# Substitutions in a minibinder against a Fusarium fucose-specific lectin

Target, the fucose-specific lectin from Fusarium: MASAEAFKELPRDIAAVDIKGMTYVFFVNSNHQLCYLKSPGLGTDDYEPILVKLTDGDLKVKCGSRQIAAAAWQGGNGTEIRIYCIAPEKGECENKGYIQEVSFGSSTGWEHGLLGYKEEGRPYVDKDASLTACVHAWPDKTDIKVFASGKGENGRPKITMHQYSYGHKKWLPKVISNKVSDW

Starting binder, 92 residues: MPLSPADLDEIERDFRRRVGIGAGQGGIAQLGRQAFAVAREINRAEPGLSAEEIRDRVRARMLKEAPANLTPRQREDLADMFEVFDEELAAS

Backbone model:
């Protein structure tokens, strides 16, 4: 007879970064916890799963969500990592979800990031939205873009980009296409 | 109302969230660390000060101690740092 473990699922999404000779693979586990595998690179079989524990409070992930994106760069104070996943409104697992940011810095450890942190302007997402992210680290700024798929007007697919605005000092959304075909 | 050392820690975390991806990460972040170090020194010396009083004292001290010959970039970084610093103290 199949055990309870037979109902555990592999993560539907994973996100990877490679920074300063270390590979990270991020995912949300079956207990709604943010996790990663970490390895010094090619040829190792021993990835150790690590739970992300924040230094500034609890991390809540929306029930059933597996969406994940990540970006990393070398900043002025060492390695910087950003992870994007889905938080439940008001911390209640079943509530509607929005993109949240989890930040790693060498001197700070893991903390909540700015995206999704404040109630105003929360980037709500559709249940099945896909996430991806990219980063360009310019000498005088870091340009991070977080993309989410979703339904626009009339149920047509769209892609929304979330980007930090230096002029406004906050994250701003922009629909970059609502002509995405269902092909 | 008087700020506690724990209040300053929380305010600095909020500051870092904003400047961690902002322009001039090294300069603004470094200036912010200096500003919060001064804020903590003032808080220890005068525990009864409000957020507004600490804000004004930190600004005055940092401007007095700044080199007379700052470059335009350095002046901009300092102004940008104070903008975020002031906003986070006001929100506390």
């Amino acid at each position: 007879m199949a055990s309870a473990e037979a109902f555990k699922e592999l993560p539907r999404d994973i996100a990877a970064v490679d920074i300063k000779g270390m590979t990270y693979v991020f995912f949300v586990n079956s207990n709604h916890q943010l996790c990663y595998l970490k390895s010094p690179g090619l040829g190792t079989d021993d990835y150790e799963p690590i739970l992300v524990k924040l230094t500034d409070g609890d991390l809540k992930v929306k029930c059933g969500s597996r969406q994940i994106a990540a970006a990393a760069w070398q900043g002025g104070n060492g390695t910087e990592i950003r992870i994007y996943c889905i938080a439940p409104e008001k911390g209640e697992c079943e509530n509607k979800g929005y993109i949240q940011e989890v930040s790693f810095g060498s001197s700070t450890g893991w903390e909540h990031g700015l995206l999704g942190y404040k109630e105003e302007g929360r980037p709500y997402v559709d249940k099945d939205a896909s996430l991806t992210a990219c980063v360009h680290a310019w000498p005088d700024k870091t340009d991070i873009k977080v993309f989410a798929s979703g339904k626009g007007e009339n149920g047509r697919p769209k892609i929304t980009m979330h980007q930090y605005s230096y002029g406004h000092k906050k994250w701003l959304p922009k629909v970059i296409s609502n002509k995405v075909s269902d092909w | 109302m008087p700020l506690s050392p724990a209040d300053l820690d929380e305010i600095e975390r909020d500051f870092r969230r904003r400047v961690g991806i902002g322009a001039g990460q090294g300069g603004i972040a470094q200036l912010g660390r200096q500003a919060f170090a001064v804020a903590r020194e003032i808080n220890r010396a005068e525990p009864g000060l409000s957020a507004e009083e600490i804000r004004d004292r930190v600004r005055a001290r940092m401007l007095k101690e700044a080199p007379a010959n700052l470059t335009p970039r350095q002046r901009e970084d300092l102004a940008d740092m104070f903008e975020v610093f002031d906003e986070e103290l006001a929100a506390s």

The binder initially lays helix 1 against target Asp56, Leu114 and Tyr117. The following loop reaches target Ile144, Tyr164 and Tyr166, while helix 4 meets target Lys169. All structures and binding effects here are computed, not measured. Each step alters the baseline, meaning the best design so far.

## Step 1

Problem: What does Ala23Asn do in the binder's loop?

Solution: Computed binding is about level, so Ala23 stays. Alanine rests against target Tyr166; the variant cannot be placed reliably, leaving asparagine's contacts unknown.

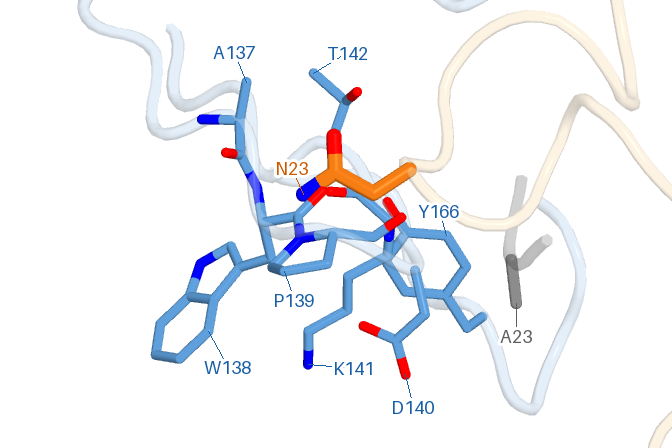
Ala23Asn overlaid on the baseline pose, with the old side chain gray, the new orange, and target residues, including Lys141 and Tyr166, blue. These views use one predicted model apiece and draw its polar contacts as dashes; the text goes by what most predictions agree on, which may be fewer bonds.

## Step 2

Problem: How does Arg17Phe fare in helix 1?

Solution: Computed binding goes down. Arg17 forms a salt bridge with target Asp56 and a hydrogen bond to the target's His112 backbone. A phenyl ring can supply neither, a plausible cause, though its position is uncertain.

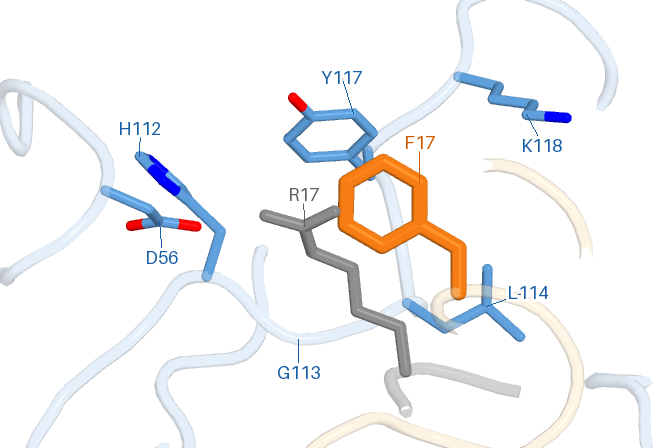
Arg17Phe beside target Asp56, His112 and Tyr117.

## Step 3

Problem: What follows from Arg18Tyr, one position along?

Solution: Computed binding drops. Arg18 lies against target Leu114, and its backbone hydrogen-bonds to target Tyr164. A rigid ring may fit poorly here, but no dependable pose confirms this.

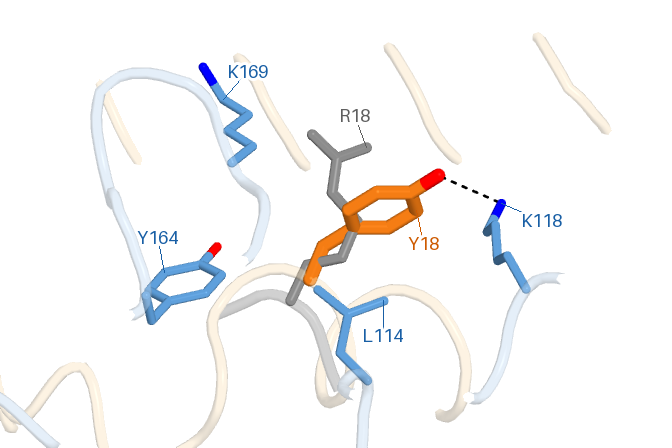
Arg18Tyr near target Leu114 and Tyr164.

## Step 4

Problem: Arg17Glu reverses a charge in helix 1. What happens?

Solution: Computed binding goes down. The variant's placement is unresolved, but target Asp56, which pairs with arginine, would probably repel glutamate.

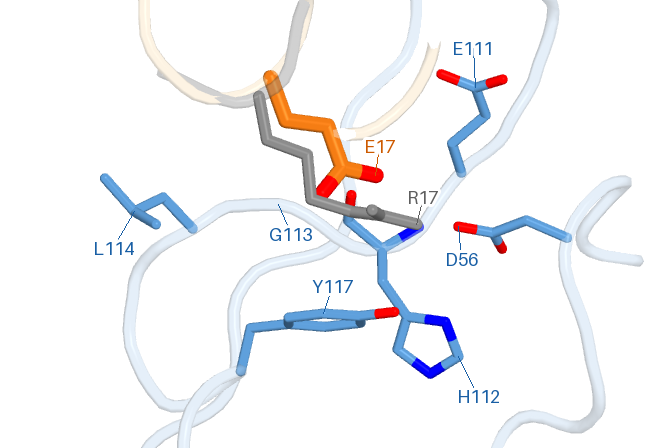
Arg17Glu overlaid on the baseline pose near target Asp56 and Tyr117.

## Step 5

Problem: How does helix 4 respond to Arg73Lys + Val84Pro?

Solution: Computed binding falls. Arg73 grazes target Asp140, and Val84 leans on target Lys169. Proline may distort the helix, but the new geometry is uncertain and neither substitution is tested alone.

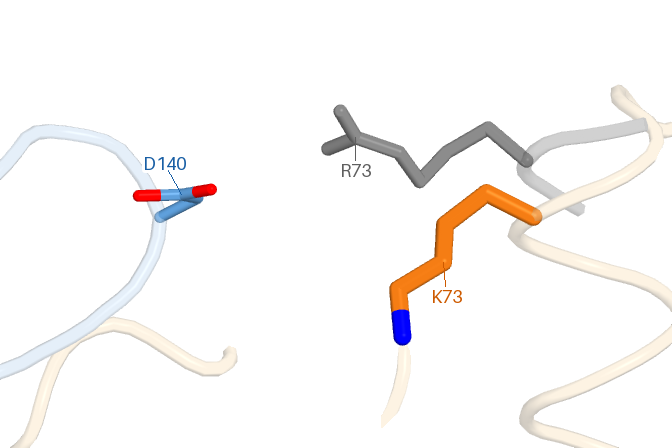
Arg73Lys overlaid on the baseline pose beside target Asp140.

## Step 6

Problem: What does Asp14Glu + Arg16Gln do in helix 1?

Solution: The pair lowers computed binding. Asp14 only brushes target Tyr117, whereas Arg16 contacts target Thr108 and pairs with target Glu111. Losing that salt bridge may matter, though no trustworthy pose emerges and either substitution could be responsible.

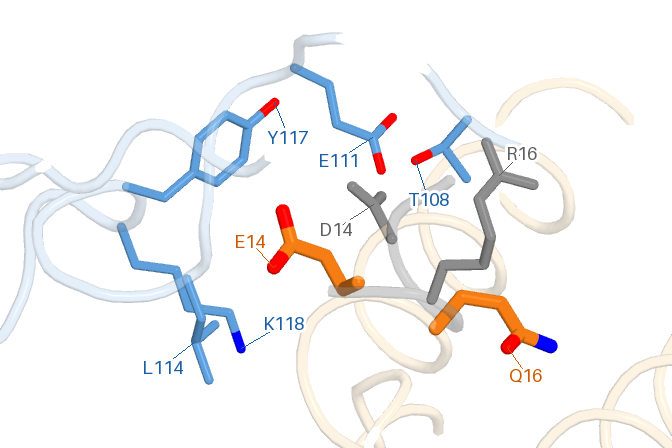
Asp14Glu + Arg16Gln with target Thr108, Glu111 and Tyr117.

## Step 7

Problem: Glu83Ala removes a charge from helix 4. What results?

Solution: Computed binding hardly moves, and the starting design remains the baseline. Glu83 only skims target Lys169, so there is probably little to lose; alanine's contacts are undetermined.

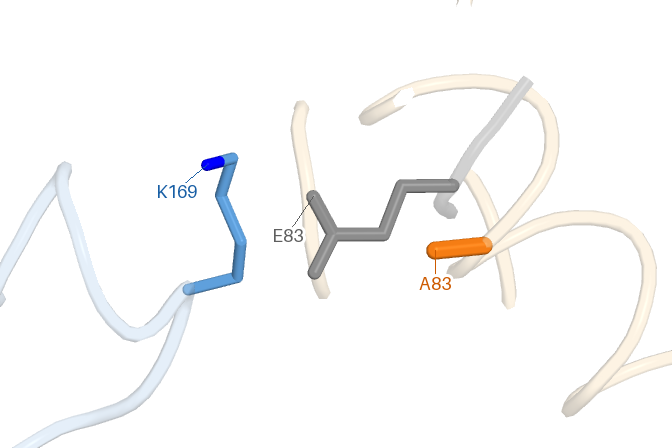
Glu83Ala near target Lys169.

## Step 8

Problem: How does Arg17Met + Gly20Asp, spanning helix 1 and the loop, compare?

Solution: Computed binding goes up, and both substitutions enter the baseline. Met17 gives up arginine's polar bonds, but its flexible, nonpolar chain still covers target Gly113, Leu114 and Tyr117. Asp20, like glycine, scarcely reaches target Arg82.

Elsewhere, binder Asp14 gains a salt bridge with target Lys118, and binder Arg18 gains hydrogen bonds to the target backbone at His168 and Lys169. Neither substitution can be credited alone.

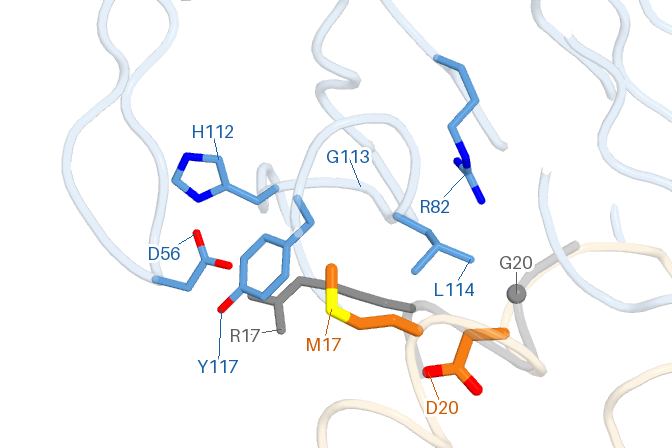
Arg17Met + Gly20Asp with target Arg82, Leu114 and Tyr117.

## Step 9

Problem: What is the effect of Glu88Asn in helix 4?

Solution: Computed binding goes down sharply. Glu88 forms a salt bridge with target Lys118, which the shorter, neutral asparagine cannot reproduce. That loss is a likely cause, although the variant has no reliable pose.

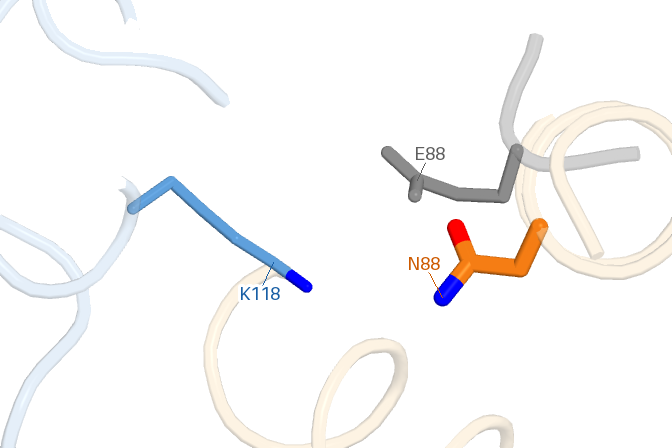
Glu88Asn beside target Lys118.

## Step 10

Problem: What does Arg18His do in helix 1?

Solution: Computed binding falls steeply. Arg18 now reaches the target backbone at His168 and Lys169. Histidine cannot be positioned with confidence, but is probably too short to make both hydrogen bonds.

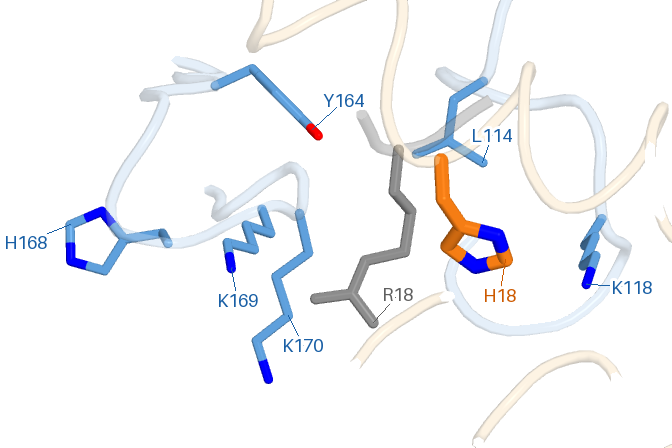
Arg18His near target His168 and Lys169.

## Step 11

Problem: How does Ile21Tyr fare in the loop?

Solution: Computed binding rises, and Tyr21 is kept. Like isoleucine, it contacts target Ile144 and Tyr164, but it also reaches target Arg82, Glu101, Leu114 and Trp171. It hydrogen-bonds to the target's Glu101, Trp171 and Leu114 backbone, while its own backbone bonds to target Thr142. This pocket seems to suit a large ring with a polar tip.

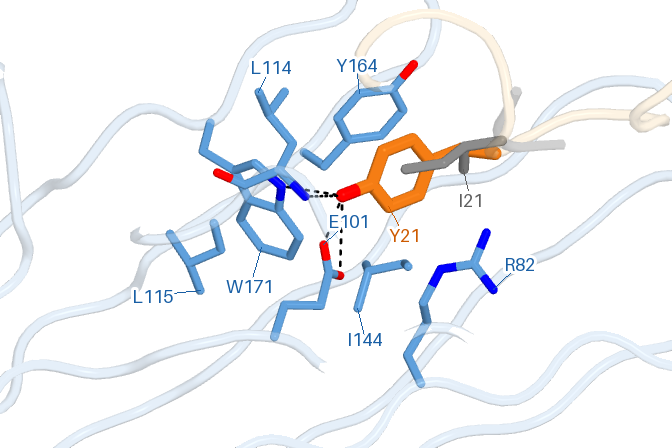
Ile21Tyr among target Glu101, Leu114, Ile144 and Trp171.

## Step 12

Problem: What follows from Gln25Leu in helix 2?

Solution: Computed binding goes up, so Leu25 joins the baseline. Glutamine merely brushes target Asn77, whereas leucine settles against target Tyr166 and Lys169. Their ring and hydrocarbon stem plausibly offer it a nonpolar surface.

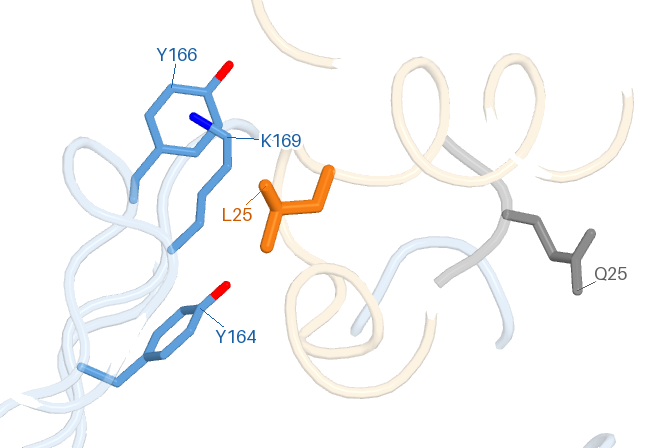
Gln25Leu near target Tyr166 and Lys169, with the old binder overlaid on the new pose.

## Step 13

Problem: What does Asp14Val + Ala23Asn do across helix 1 and the loop?

Solution: Computed binding increases, and both are retained. Val14 loses the salt bridge to target Lys118 but lies against that residue and target Tyr117. Asn23 trades packing on target Lys141 and Thr142 for glancing contact with target Pro139 and Asp140.

Binder Glu10 gains a hydrogen bond to target Tyr117, and binder Arg13 a salt bridge with target Asp56. Ala23Asn alone changed little, but on a different baseline, so the credit remains unassigned.

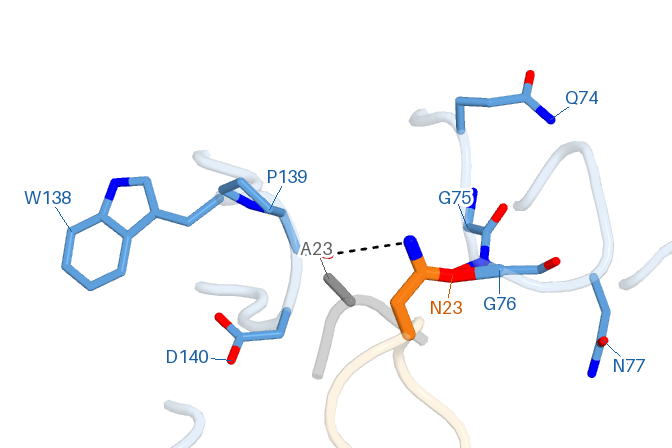
Ala23Asn beside target Trp138, Pro139 and Asp140.

## Step 14

Problem: Arg18Glu swaps positive for negative in helix 1. What results?

Solution: Computed binding goes far down. Glutamate removes a like-charge pairing with target Lys170 and forms a salt bridge with target Lys118, yet loses the hydrogen bonds to the target's His168 and Lys169 backbone. Donating those bonds apparently matters more than matching charge. Binder Tyr21 also loses some packing.

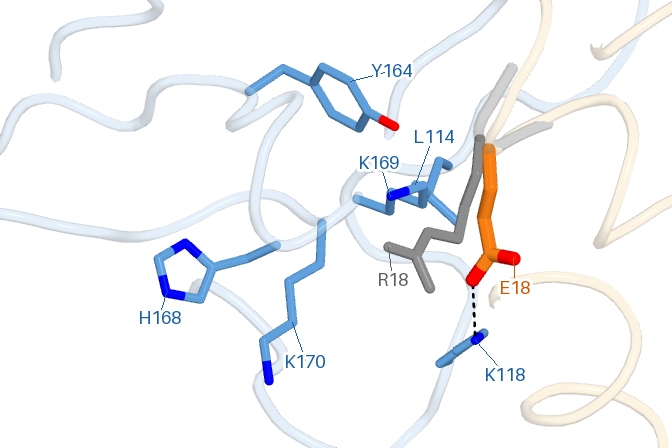
Arg18Glu with target Lys118, His168, Lys169 and Lys170.

## Step 15

Problem: How does the loop respond to Asn23Gly?

Solution: Computed binding is essentially unchanged, and Asn23 stays. Faint contacts with target Pro139 and Asp140 give way to equally faint ones with target Asn77 and Glu80, suggesting little depends on this side chain.

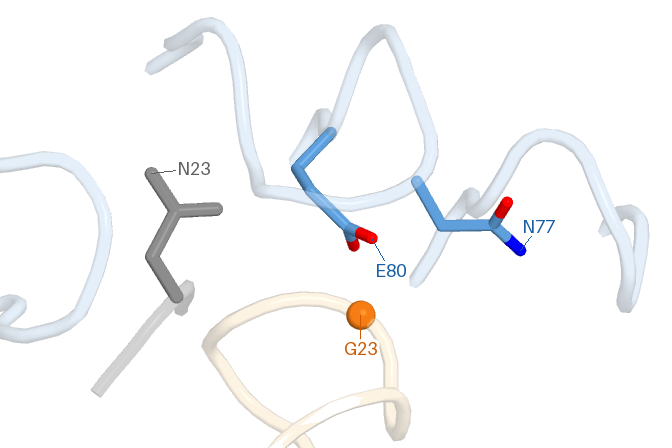
Asn23Gly near target Asn77 and Glu80, with the old binder overlaid on the new pose.

## Step 16

Problem: Gly24Ala adds a methyl group to the loop. What happens?

Solution: Computed binding holds roughly steady, so Gly24 remains. Glycine has no consistent partner; alanine touches target Gly76, without evident benefit.

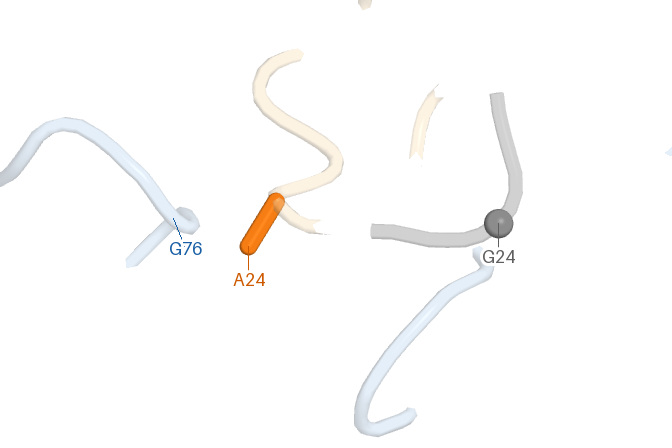
Gly24Ala beside target Gly76, with the old binder overlaid on the new pose.

## Step 17

Problem: How does Arg18Gln compare in helix 1?

Solution: Computed binding goes down. Glutamine keeps contact with target Leu114 and a hydrogen bond to the target's Lys169 backbone, but loses the one to target His168. Partly replacing arginine as a donor may explain why it costs less than glutamate.

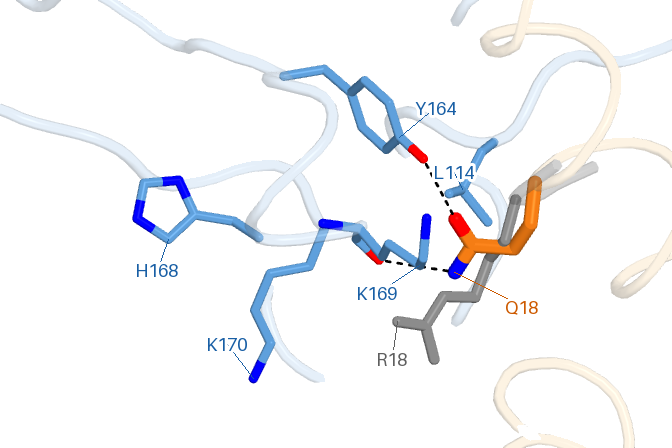
Arg18Gln near target Leu114, His168 and Lys169.

## Step 18

Problem: Asp20Gly restores an original loop residue. What is the effect?

Solution: Computed binding goes up, and Gly20 is adopted. Its backbone still hydrogen-bonds to target Arg82, while a negative charge near target Glu80 disappears, probably easing repulsion. Binder Asn23 also gains contacts with target Trp138, Pro139 and Lys141.

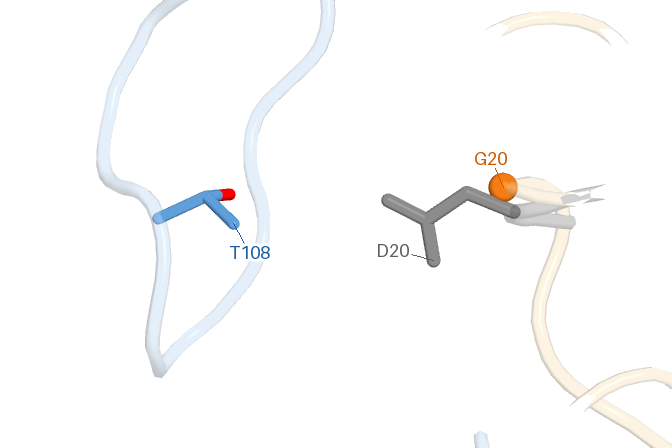
Asp20Gly shown with target Thr108.

## What the target wants

The best design overall, with computed binding far above the start, is: MPLSPADLDEIERVFRMRVGYGNGLGGIAQLGRQAFAVAREINRAEPGLSAEEIRDRVRARMLKEAPANLTPRQREDLADMFEVFDEELAAS

It carries Asp14Val + Arg17Met + Ile21Tyr + Ala23Asn + Gln25Leu.

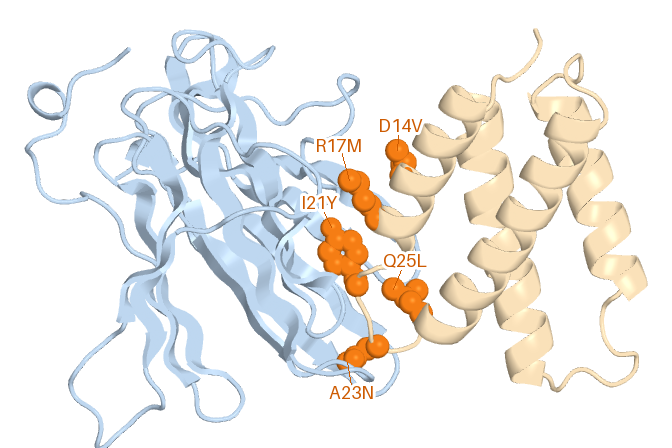
The final complex, with the target pale blue, the binder pale orange, and side chains that differ from the start as orange spheres.

The predictions favor a long hydrogen-bond donor, Arg18, reaching the target backbone at His168 and Lys169; an acid, Glu88, facing target Lys118; and a polar-tipped ring, Tyr21, bonding to target Glu101 and Trp171. They also favor nonpolar Leu25 against target Tyr166. Binder Val14 and Met17 cover target Tyr117, though each arrives with another substitution. Binder positions 23, 24 and 83 tolerate the changes tried.

The predictions argue against replacing binder Arg18 or Glu88, putting phenylalanine or glutamate at binder position 17, or leaving aspartate at binder position 20 near target Glu80.